# Mutating an antibody Fv against an eL8-family protein

The target is the ribosomal protein eL8/eL30/eS12/Gadd45 domain-containing protein from Eubacteriales.

Target sequence: MKDKVFNYLGLAARGRLIVNGYNTCIFMAGKGKIKLIIMAEDLSENSAKKMIKLAKSRNIPYRVYGDKESLSHITGRTDSGIFGITDENITKVILEEIDHKKS

Starting Fv, numbered sequentially along each chain: VH: QVQLVQSGAEVKKPGASVKVSCKASGYTFTGGAVHWVRQAPGQGLEWMGRISLSTGLTKYAPRLQDRVTMTRDTSTSTVYMELSSLRSEDTAVYYCARLQLSDKGIRFYWGQGTTVTVSS VL: DVVMTQSPLSLPVTLGQPASISCKSSQSLVDSDGDNYLNWFQQRPGQSPRRLIYEASYRGSGVPDRFSGSGSGTDFTLKISRVEAEDVGVYYCMQSLQAPYTFGQGTRLEIK

The predicted pose of the binder on its target:
């Protein structure tokens, strides 16, 4: 509710600026369409390792934020722990909010 | 390099509360969650709940949800577990545990444990 | 709640011999991406638990290759190819697919 990152993720989902799932994110990253990867904190370690390797090789920023239940709820997706943001502007504000909370 | 250091042993009377801290050193901004697990003397492990370091959202085991509260202080990389209305069966070693995503991969850590004794 | 059932609960083993521990869950631990949310922990006497295996079959950091995990869905096995003295302790499986996360009862491994 008061989480600005969740609010931006919800807006991205409604604007069709987000994709989800391991295979879809790999495919879209291969096309250069992914600007940010968000991984749930309870995502399987195998999936996380593979996504981090991909993100590093393509210079895509990635963050761990929220859990599968919360992210699925706010984005309207089911049983998803990996999300790809396809928009530069929403990526910027999401990263600022995540990185601000760590300081 | 990352360590989880818990607060010291506690002796409590029934009906009191206890608050155990768990501090991460070498913490990075990759996020994650801290889980709390307890072990009564001579018994197995019981998951109590977890708190997200990124969101502060909590999930508690239903058996304990009326009595457990988990909080975080992101500025000090510390989480707290508070258990209220203590009973003798709450006597246990309480562990925090964390999955850490970092530039070097994924690491899993347990704290050293905090003994809580509830006795009359 | 997902019920985790281990067998045996007590496992005496001769040094250098193999050991095998079974863990069964009351429902599938596979997510939509095909990953199993099953972990194995070792707790040596007087110590905190240590993770041996994650996702049924992957060894944790620093875990000797004599430990291996297998299985999928509801049936899982931890194997120690040759038991060493430092392997004495209690072994737990745990599911992390859905809250509340739940552990098996534990298997106490002892040297005969």
């Amino acid at each position: 509710m008061k989480d600005k990152v969740f609010n931006y993720l919800g807006l991205a989902a409604r604007g069709r600026l987000i994709v989800n799932g391991y295979n879809t994110c790999i495919f879209m990253a291969g096309k250069g369409k992914i600007k940010l990867i968000i991984m749930a904190e309870d995502l399987s370690e195998n999936s996380a390792k593979k996504m981090i390797k991909l993100a590093k090789s393509r210079n895509i920023p990635y963050r761990v934020y929220g859990d599968k239940e919360s992210l699925s709820h706010i984005t309207g997706r089911t049983d998803s722990g990996i999300f790809g943001i396809t928009d530069e502007n929403i990526t910027k504000v999401i990263l600022e909010e995540i990185d601000h909370k760590k300081s | 390099q990352v360590q989880l250091v818990q607060s010291g042993a506690e002796v409590k009377k029934p009906g009191a509360s206890v608050k155990v801290s768990c501090k991460a050193s070498g913490y990075t901004f990759t996020g994650g969650a801290v889980h709390w697990v307890r072990q009564a003397p001579g018994q197995g492990l019981e998951w109590m709940g977890r708190i997200s370091l990124s969101t502060g959202l909590t999930k508690y085991a239903p058996r304990l949800q009326d009595r457990v509260t988990m909080t975080r202080d992101t500025s000090t990389s510390t989480v707290y577990m508070e258990l209220s209305s203590l009973r003798s069966e709450d006597t246990a070693v309480y562990y925090c545990a964390r999955l850490q995503l970092s530039d070097k991969g994924i690491r899993f850590y347990w704290g050293q444990g905090t003994t809580v004794t509830v006795s009359s | 709640d997902v019920v985790m059932t281990q067998s045996p609960l007590s496992l005496p083993v001769t040094l250098g011999q193999p050991a095998s521990i079974s863990c069964k869950s009351s429902q599938s631990l596979v997510d939509s991406d095909g990953d199993n949310y099953l972990n194995w922990f070792q707790q040596r006497p007087g110590q905190s638990p240590r993770r041996l295996i994650y996702e049924a079959s992957y060894r944790g950091s620093g875990v000797p290759d004599r430990f291996s995990g297998s299985g999928s869905g509801t049936d899982f096995t931890l194997k120690i190819s040759r038991v060493e003295a430092e392997d004495v302790g209690v072994y737990y499986c745990m599911q992390s697919l859905q809250a509340p996360y739940t552990f098996g009862q534990g298997t106490r491994l002892e040297i005969k």

All structures and binding changes here are computational predictions, unconfirmed by measurement.

## Round 1: light Asp33Glu

Light Asp33Glu is computed to be neutral, so the starting design remains the current lead. In CDR-L1, aspartate only grazes target Tyr22. Glutamate, one carbon longer, hydrogen-bonds to that residue's backbone without evident benefit.

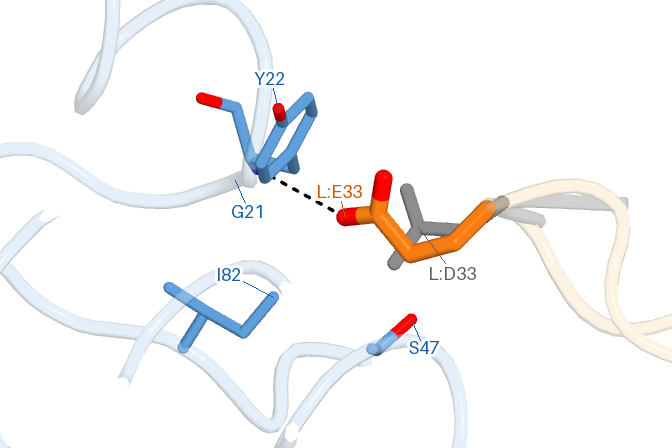
Light Asp33Glu near target Tyr22, with the old side chain gray, the new one orange and target residues blue. Dashes in these pictures mark polar contacts in a single prediction; the text goes by what most predictions agree on, which may be fewer bonds.

## Round 2: light Asp35Ser + light Tyr37Thr

This CDR-L1 pair makes little computed difference and is set aside. Both residues give up their hydrogen bonds, which involve target Ser44, Ser47 and Lys68. Light Asp33 picks up a bond to target Ser44, perhaps compensating.

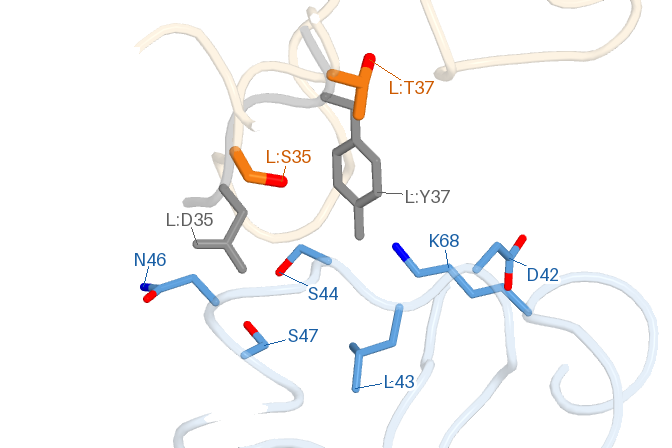
Light Asp35Ser + Tyr37Thr beside target Ser44, Ser47 and Lys68.

## Round 3: heavy Ser52Tyr

Heavy Ser52Tyr is computed to be strongly unfavorable and is dropped. The CDR-H2 serine hydrogen-bonds to target Glu41, whereas tyrosine merely rests against Glu41 and Asp67. Heavy Ser54 also loses its bond to the target Gly66 backbone, suggesting that the ring crowds a closely fitted loop.

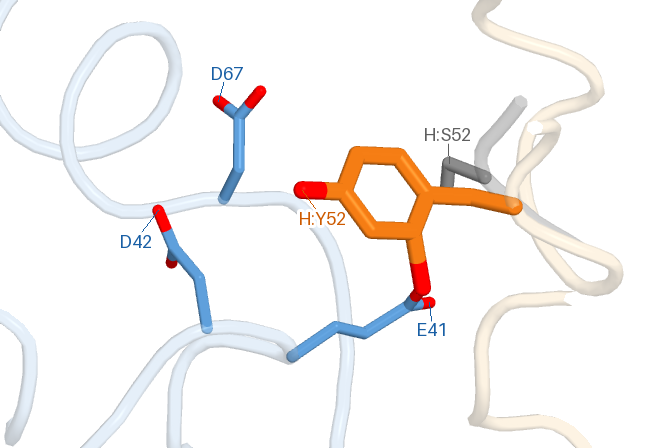
Heavy Ser52Tyr with target Glu41, Asp42 and Asp67.

## Round 4: heavy Leu99His + light Asp35Leu

Predicted binding hardly moves with these mutations, and the current lead stays. In CDR-H3, histidine lies against target Glu45 as leucine does. Light Leu35 forfeits hydrogen bonds to target Ser44 and Ser47, which again seem dispensable.

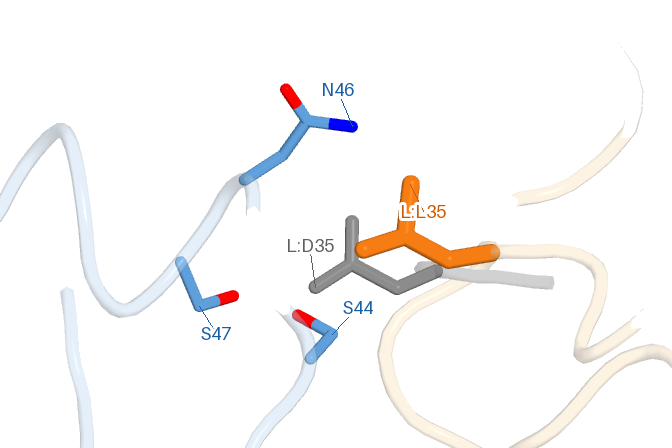
Light Asp35Leu near target Ser44, Asn46 and Ser47.

## Round 5: heavy Gly32His + heavy Ser52Arg

The combination is computed to be highly unfavorable and is discarded. The complex cannot be modelled reliably, so its contacts are unknown. Both mutations put large side chains near target Glu41, making crowding plausible, as in round 3.

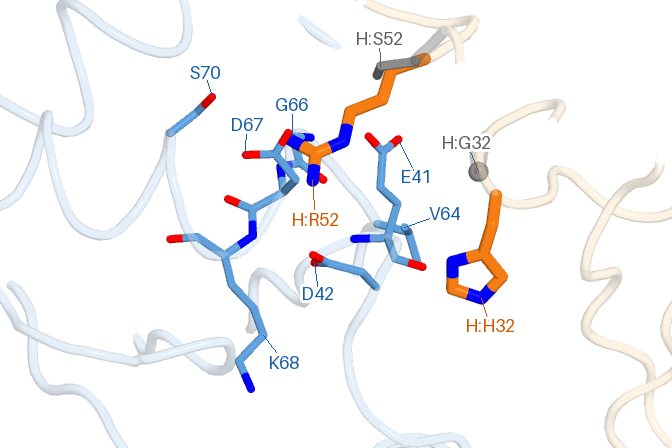
Heavy Gly32His + Ser52Arg overlaid on the earlier design's pose, near target Glu41, Val64 and Asp67.

## Round 6: light Glu55His + light Tyr101Arg

The computed effect is neutral, and neither mutation is kept. In CDR-L2, histidine removes a negative charge beside target Glu45 but loses a hydrogen bond to the Asn46 backbone, possibly an even trade. In CDR-L3, tyrosine only brushes target Asp42, and arginine finds no lasting partner.

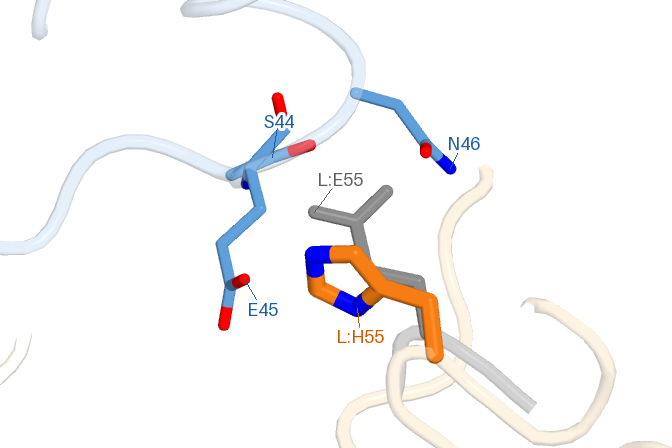
Light Glu55His beside target Ser44, Glu45 and Asn46.

## Round 7: heavy Arg50Asn + light Glu55Gln

Together these are computed to be unfavorable, so the current lead stands. Short, uncharged asparagine loses the CDR-H2 arginine's salt bridge to target Asp67, although heavy Lys59 forms one instead. Light Gln55 keeps its hydrogen bonds but no longer packs against target Glu45. Either loss could matter.

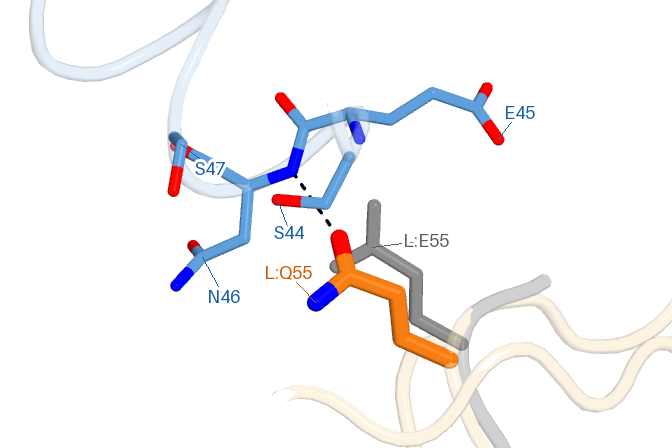
Light Glu55Gln with target Ser44, Glu45 and Asn46.

## Round 8: heavy Leu101Tyr

Heavy Leu101Tyr is computed to be favorable and enters the current lead. This CDR-H3 leucine sits against target Ile52 and Val64. Tyrosine keeps the Val64 contact and hydrogen-bonds to the target Glu41 backbone, so a nonpolar ring with a polar tip seems to suit the site. Nearby, heavy Asp103 gains a hydrogen bond to target Tyr62.

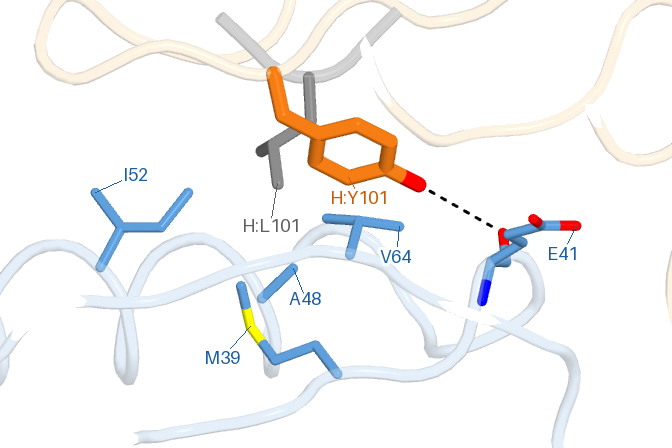
Heavy Leu101Tyr among target Glu41, Ile52 and Val64.

## Round 9: heavy Leu57Ile

Heavy Leu57Ile leaves predicted binding about the same and is not adopted. Both isomers only skim target Ser70 from CDR-H2, with isoleucine also brushing Phe6, so moving the branch probably changes little.

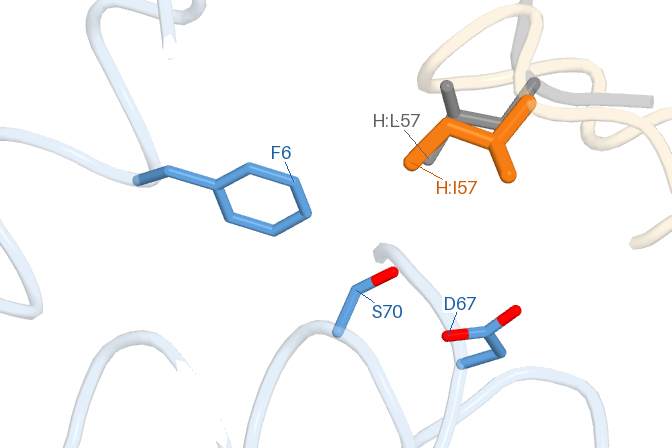
Heavy Leu57Ile near target Phe6 and Ser70.

## Round 10: heavy Phe108Leu + light Asp35Asn

This pair is computed to be favorable, and both mutations are carried forward. Heavy position 108, in CDR-H3, has no persistent target contact before or after. Light Asn35 sheds a charge, keeping the hydrogen bond to target Ser44 but losing one to Asn46. These contacts do not explain the gain.

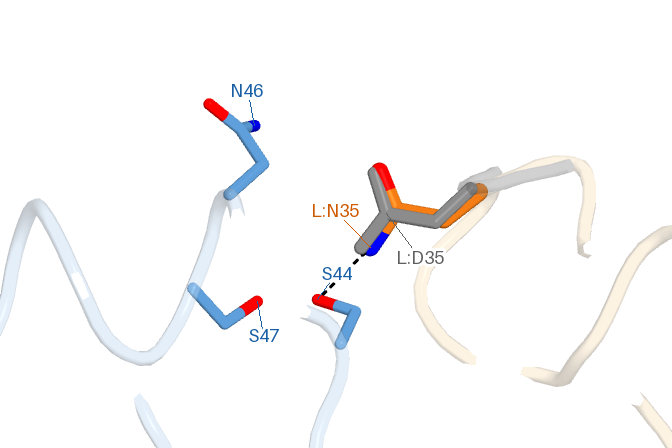
Light Asp35Asn beside target Ser44, Asn46 and Ser47.

## Round 11: heavy Ile106Asn + light Tyr54Lys

The double mutant is computed to be strongly unfavorable and is rejected. In CDR-H3, isoleucine spans Glu45, Ala48 and Lys49 on a target helix, while asparagine retains only Glu45. Light Lys54, in the framework, adds a salt bridge to target Glu45. Lost nonpolar packing may outweigh that charge pair, since burying charges means stripping away their water.

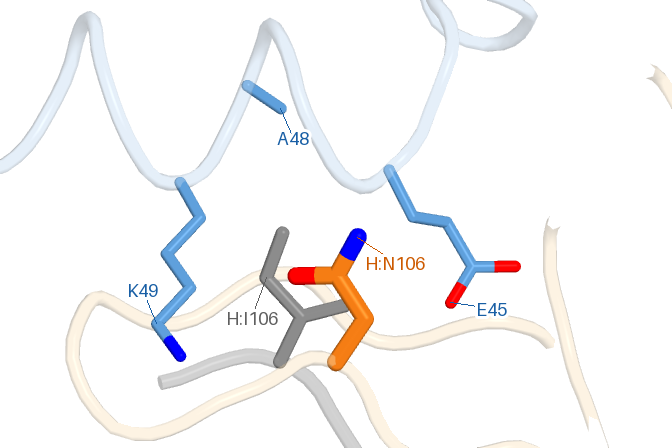
Heavy Ile106Asn with target Glu45, Ala48 and Lys49.

## Round 12: heavy Leu53Ile + heavy Ser54Leu

These CDR-H2 mutations are computed to be favorable and join the current lead. Heavy position 53 has little target contact either way. At heavy 54, serine's hydrogen bonds to target Glu41 and Gly66 disappear, while leucine extends the packing from target Tyr65 to Lys101 and Lys102. Lysine's hydrocarbon stem can accommodate leucine, a plausible explanation, though neither mutation is tested alone.

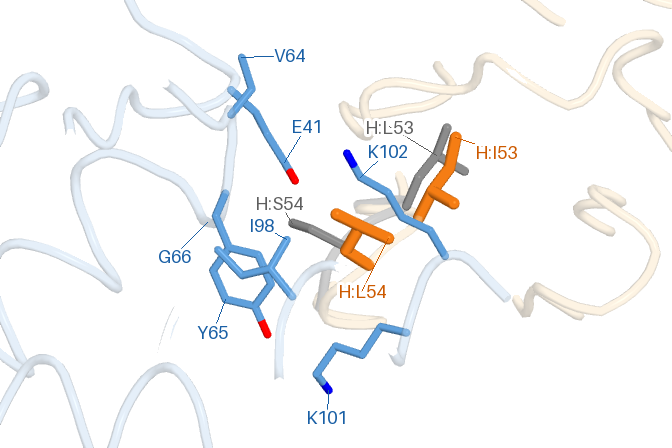
Heavy Leu53Ile + Ser54Leu near target Tyr65, Lys101 and Lys102.

## Round 13: heavy Gly32Ile + heavy Leu99Asn

Computed to be very unfavorable, this pair is dropped. In CDR-H1, isoleucine presses on target Glu41, which glycine scarcely reaches. Heavy Asn99 loses leucine's contact with target Glu45, and heavy Asp103 loses its hydrogen bond to target Tyr62. Crowding, lost packing or both may be responsible.

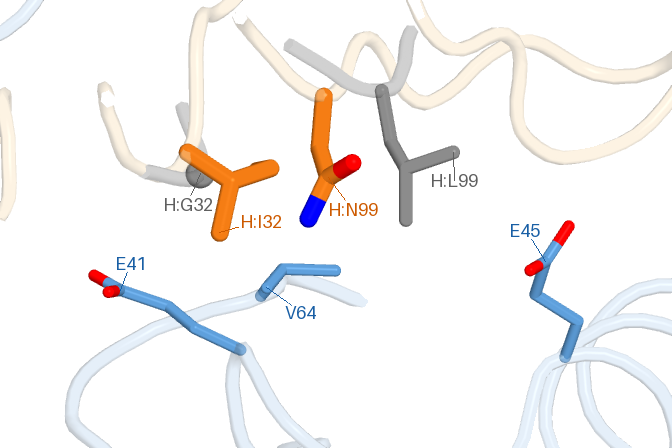
Heavy Gly32Ile + Leu99Asn with target Glu41, Glu45 and Val64.

## Round 14: light Glu55Gln + light Tyr58Asp

These CDR-L2 changes are computed to be unfavorable and are left out. Light Gln55 loses hydrogen bonds to the target backbone at Glu45 and Asn46. Light Asp58 replaces ring packing against target Asn46 with a hydrogen bond, apparently too little recompense. As in round 7, the glutamine's own effect remains unresolved.

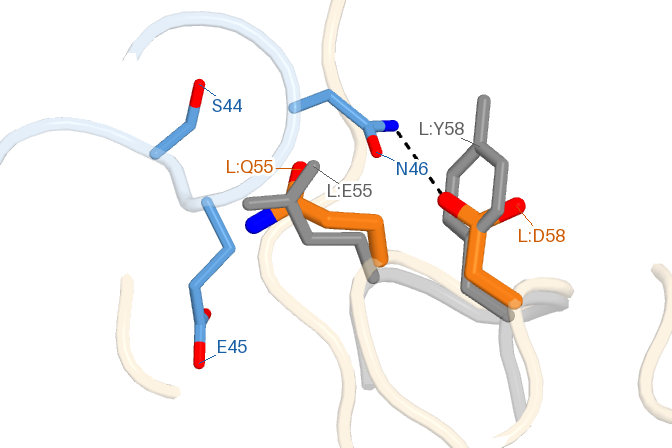
Light Glu55Gln + Tyr58Asp beside target Ser44, Glu45 and Asn46.

## Round 15: heavy Leu54Asp + heavy Arg107Gly

The variant is computed to be unfavorable, leaving the current lead intact. Heavy Asp54 gains a salt bridge to target Lys102 but surrenders leucine's packing against both lysines. Heavy position 107 stays off the target, though glycine could loosen CDR-H3.

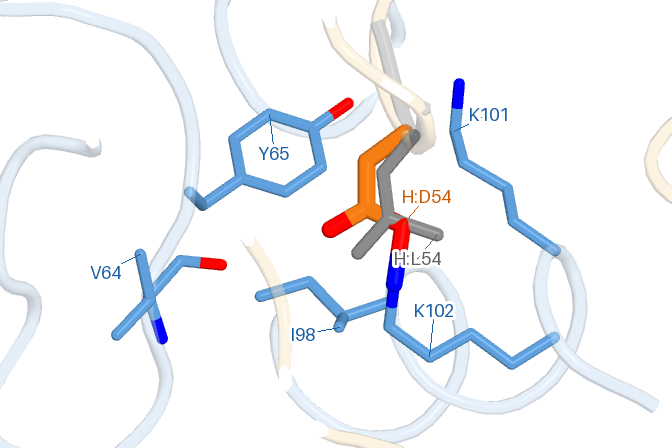
Heavy Leu54Asp near target Tyr65, Lys101 and Lys102.

## Round 16: heavy Leu99Phe + heavy Tyr101Pro

This CDR-H3 pair is computed to be unfavorable and is not kept. Phenylalanine loses the contact with target Glu45. Proline still meets target Val64 but cannot donate tyrosine's hydrogen bond to the Glu41 backbone. Both losses may contribute.

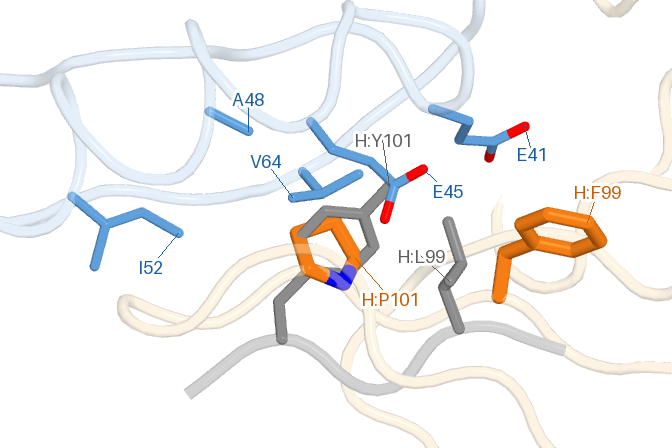
Heavy Leu99Phe + Tyr101Pro among target Glu41, Glu45 and Val64.

## Round 17: heavy Leu54Asp + heavy Tyr101Lys

Jointly these are computed to be strongly unfavorable and are discarded. Heavy Lys101 preserves the bond to the target Glu41 backbone but leaves Val64 for Glu45 and Ala48. Heavy Asp54 loses its contacts with the target lysines and sits near target Glu41, where like charges probably repel.

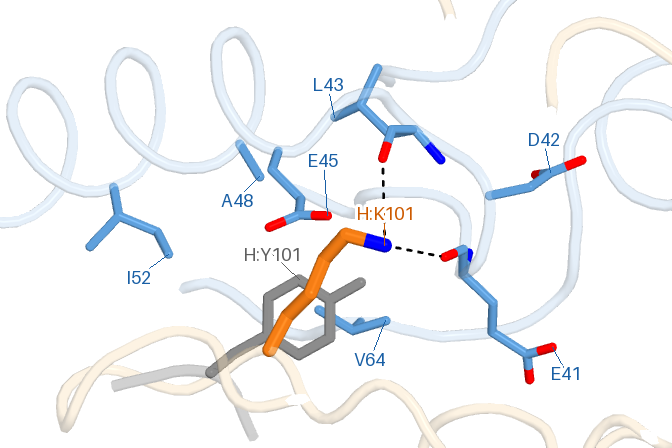
Heavy Tyr101Lys with target Glu41, Glu45, Ala48 and Val64.

## Round 18: heavy Ala33Asn + heavy Tyr101Met

The pair is computed to be highly unfavorable, so the current lead holds. Asparagine in CDR-H1 makes fuller contact with target Glu41 than alanine does. Methionine touches target Ala48 and Val64 but lacks tyrosine's hydrogen bond. As in rounds 16 and 17, heavy Asp103 loses its bond to target Tyr62, hinting that heavy Tyr101 helps position the loop.

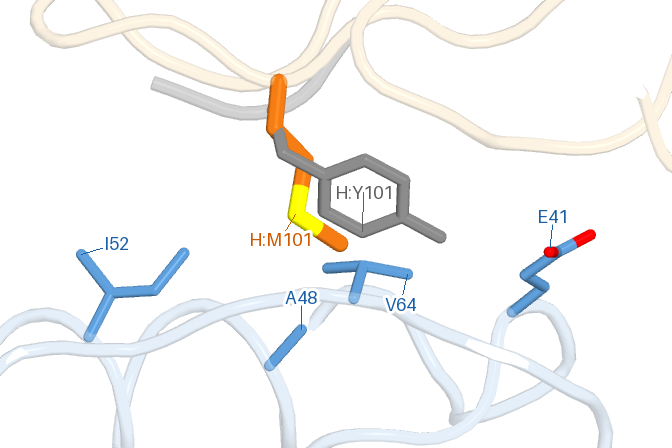
Heavy Tyr101Met near target Glu41, Ala48 and Val64.

## The resulting design

The best design carries heavy Leu53Ile + Ser54Leu + Leu101Tyr + Phe108Leu and light Asp35Asn. Its binding is computed to be far more favorable than the starting design's, with a confidently modelled interface.

Final sequence: VH: QVQLVQSGAEVKKPGASVKVSCKASGYTFTGGAVHWVRQAPGQGLEWMGRISILTGLTKYAPRLQDRVTMTRDTSTSTVYMELSSLRSEDTAVYYCARLQYSDKGIRLYWGQGTTVTVSS VL: DVVMTQSPLSLPVTLGQPASISCKSSQSLVDSDGNNYLNWFQQRPGQSPRRLIYEASYRGSGVPDRFSGSGSGTDFTLKISRVEAEDVGVYYCMQSLQAPYTFGQGTRLEIK

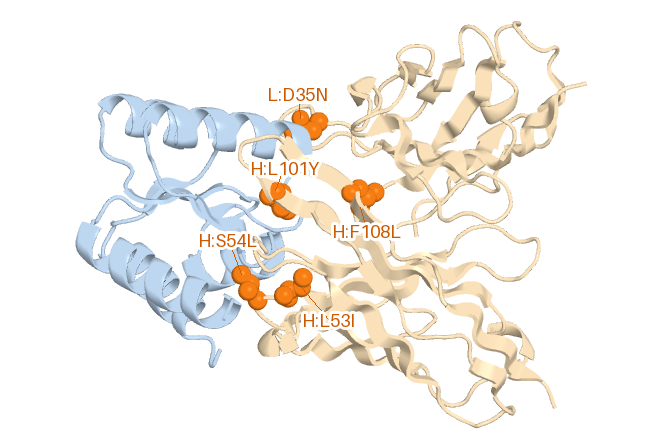
The final complex, with the target pale blue, the binder pale orange and mutated side chains as orange spheres.

## What this target wants from a binder

In CDR-H3, the predictions favor tyrosine at heavy 101, reaching both target Val64 and the Glu41 backbone. This is the only gain traced to a single mutation. Paired mutations suggest keeping nonpolar heavy Leu54 against target Tyr65, Lys101 and Lys102, heavy Ile106 along the Glu45–Lys49 helix, and leucine or histidine at heavy 99.

Around these, the favored design retains small, polar heavy Ser52 at target Glu41, positive heavy Arg50 at target Asp67, and light Asn35, Glu55 and Tyr58 along target Ser44–Ser47. The CDR-L1 positions tried appear tolerant of change.

The predictions argue against bulk at heavy 52 and probably heavy 32, and against exchanging nonpolar packing for charge, even when a new salt bridge forms.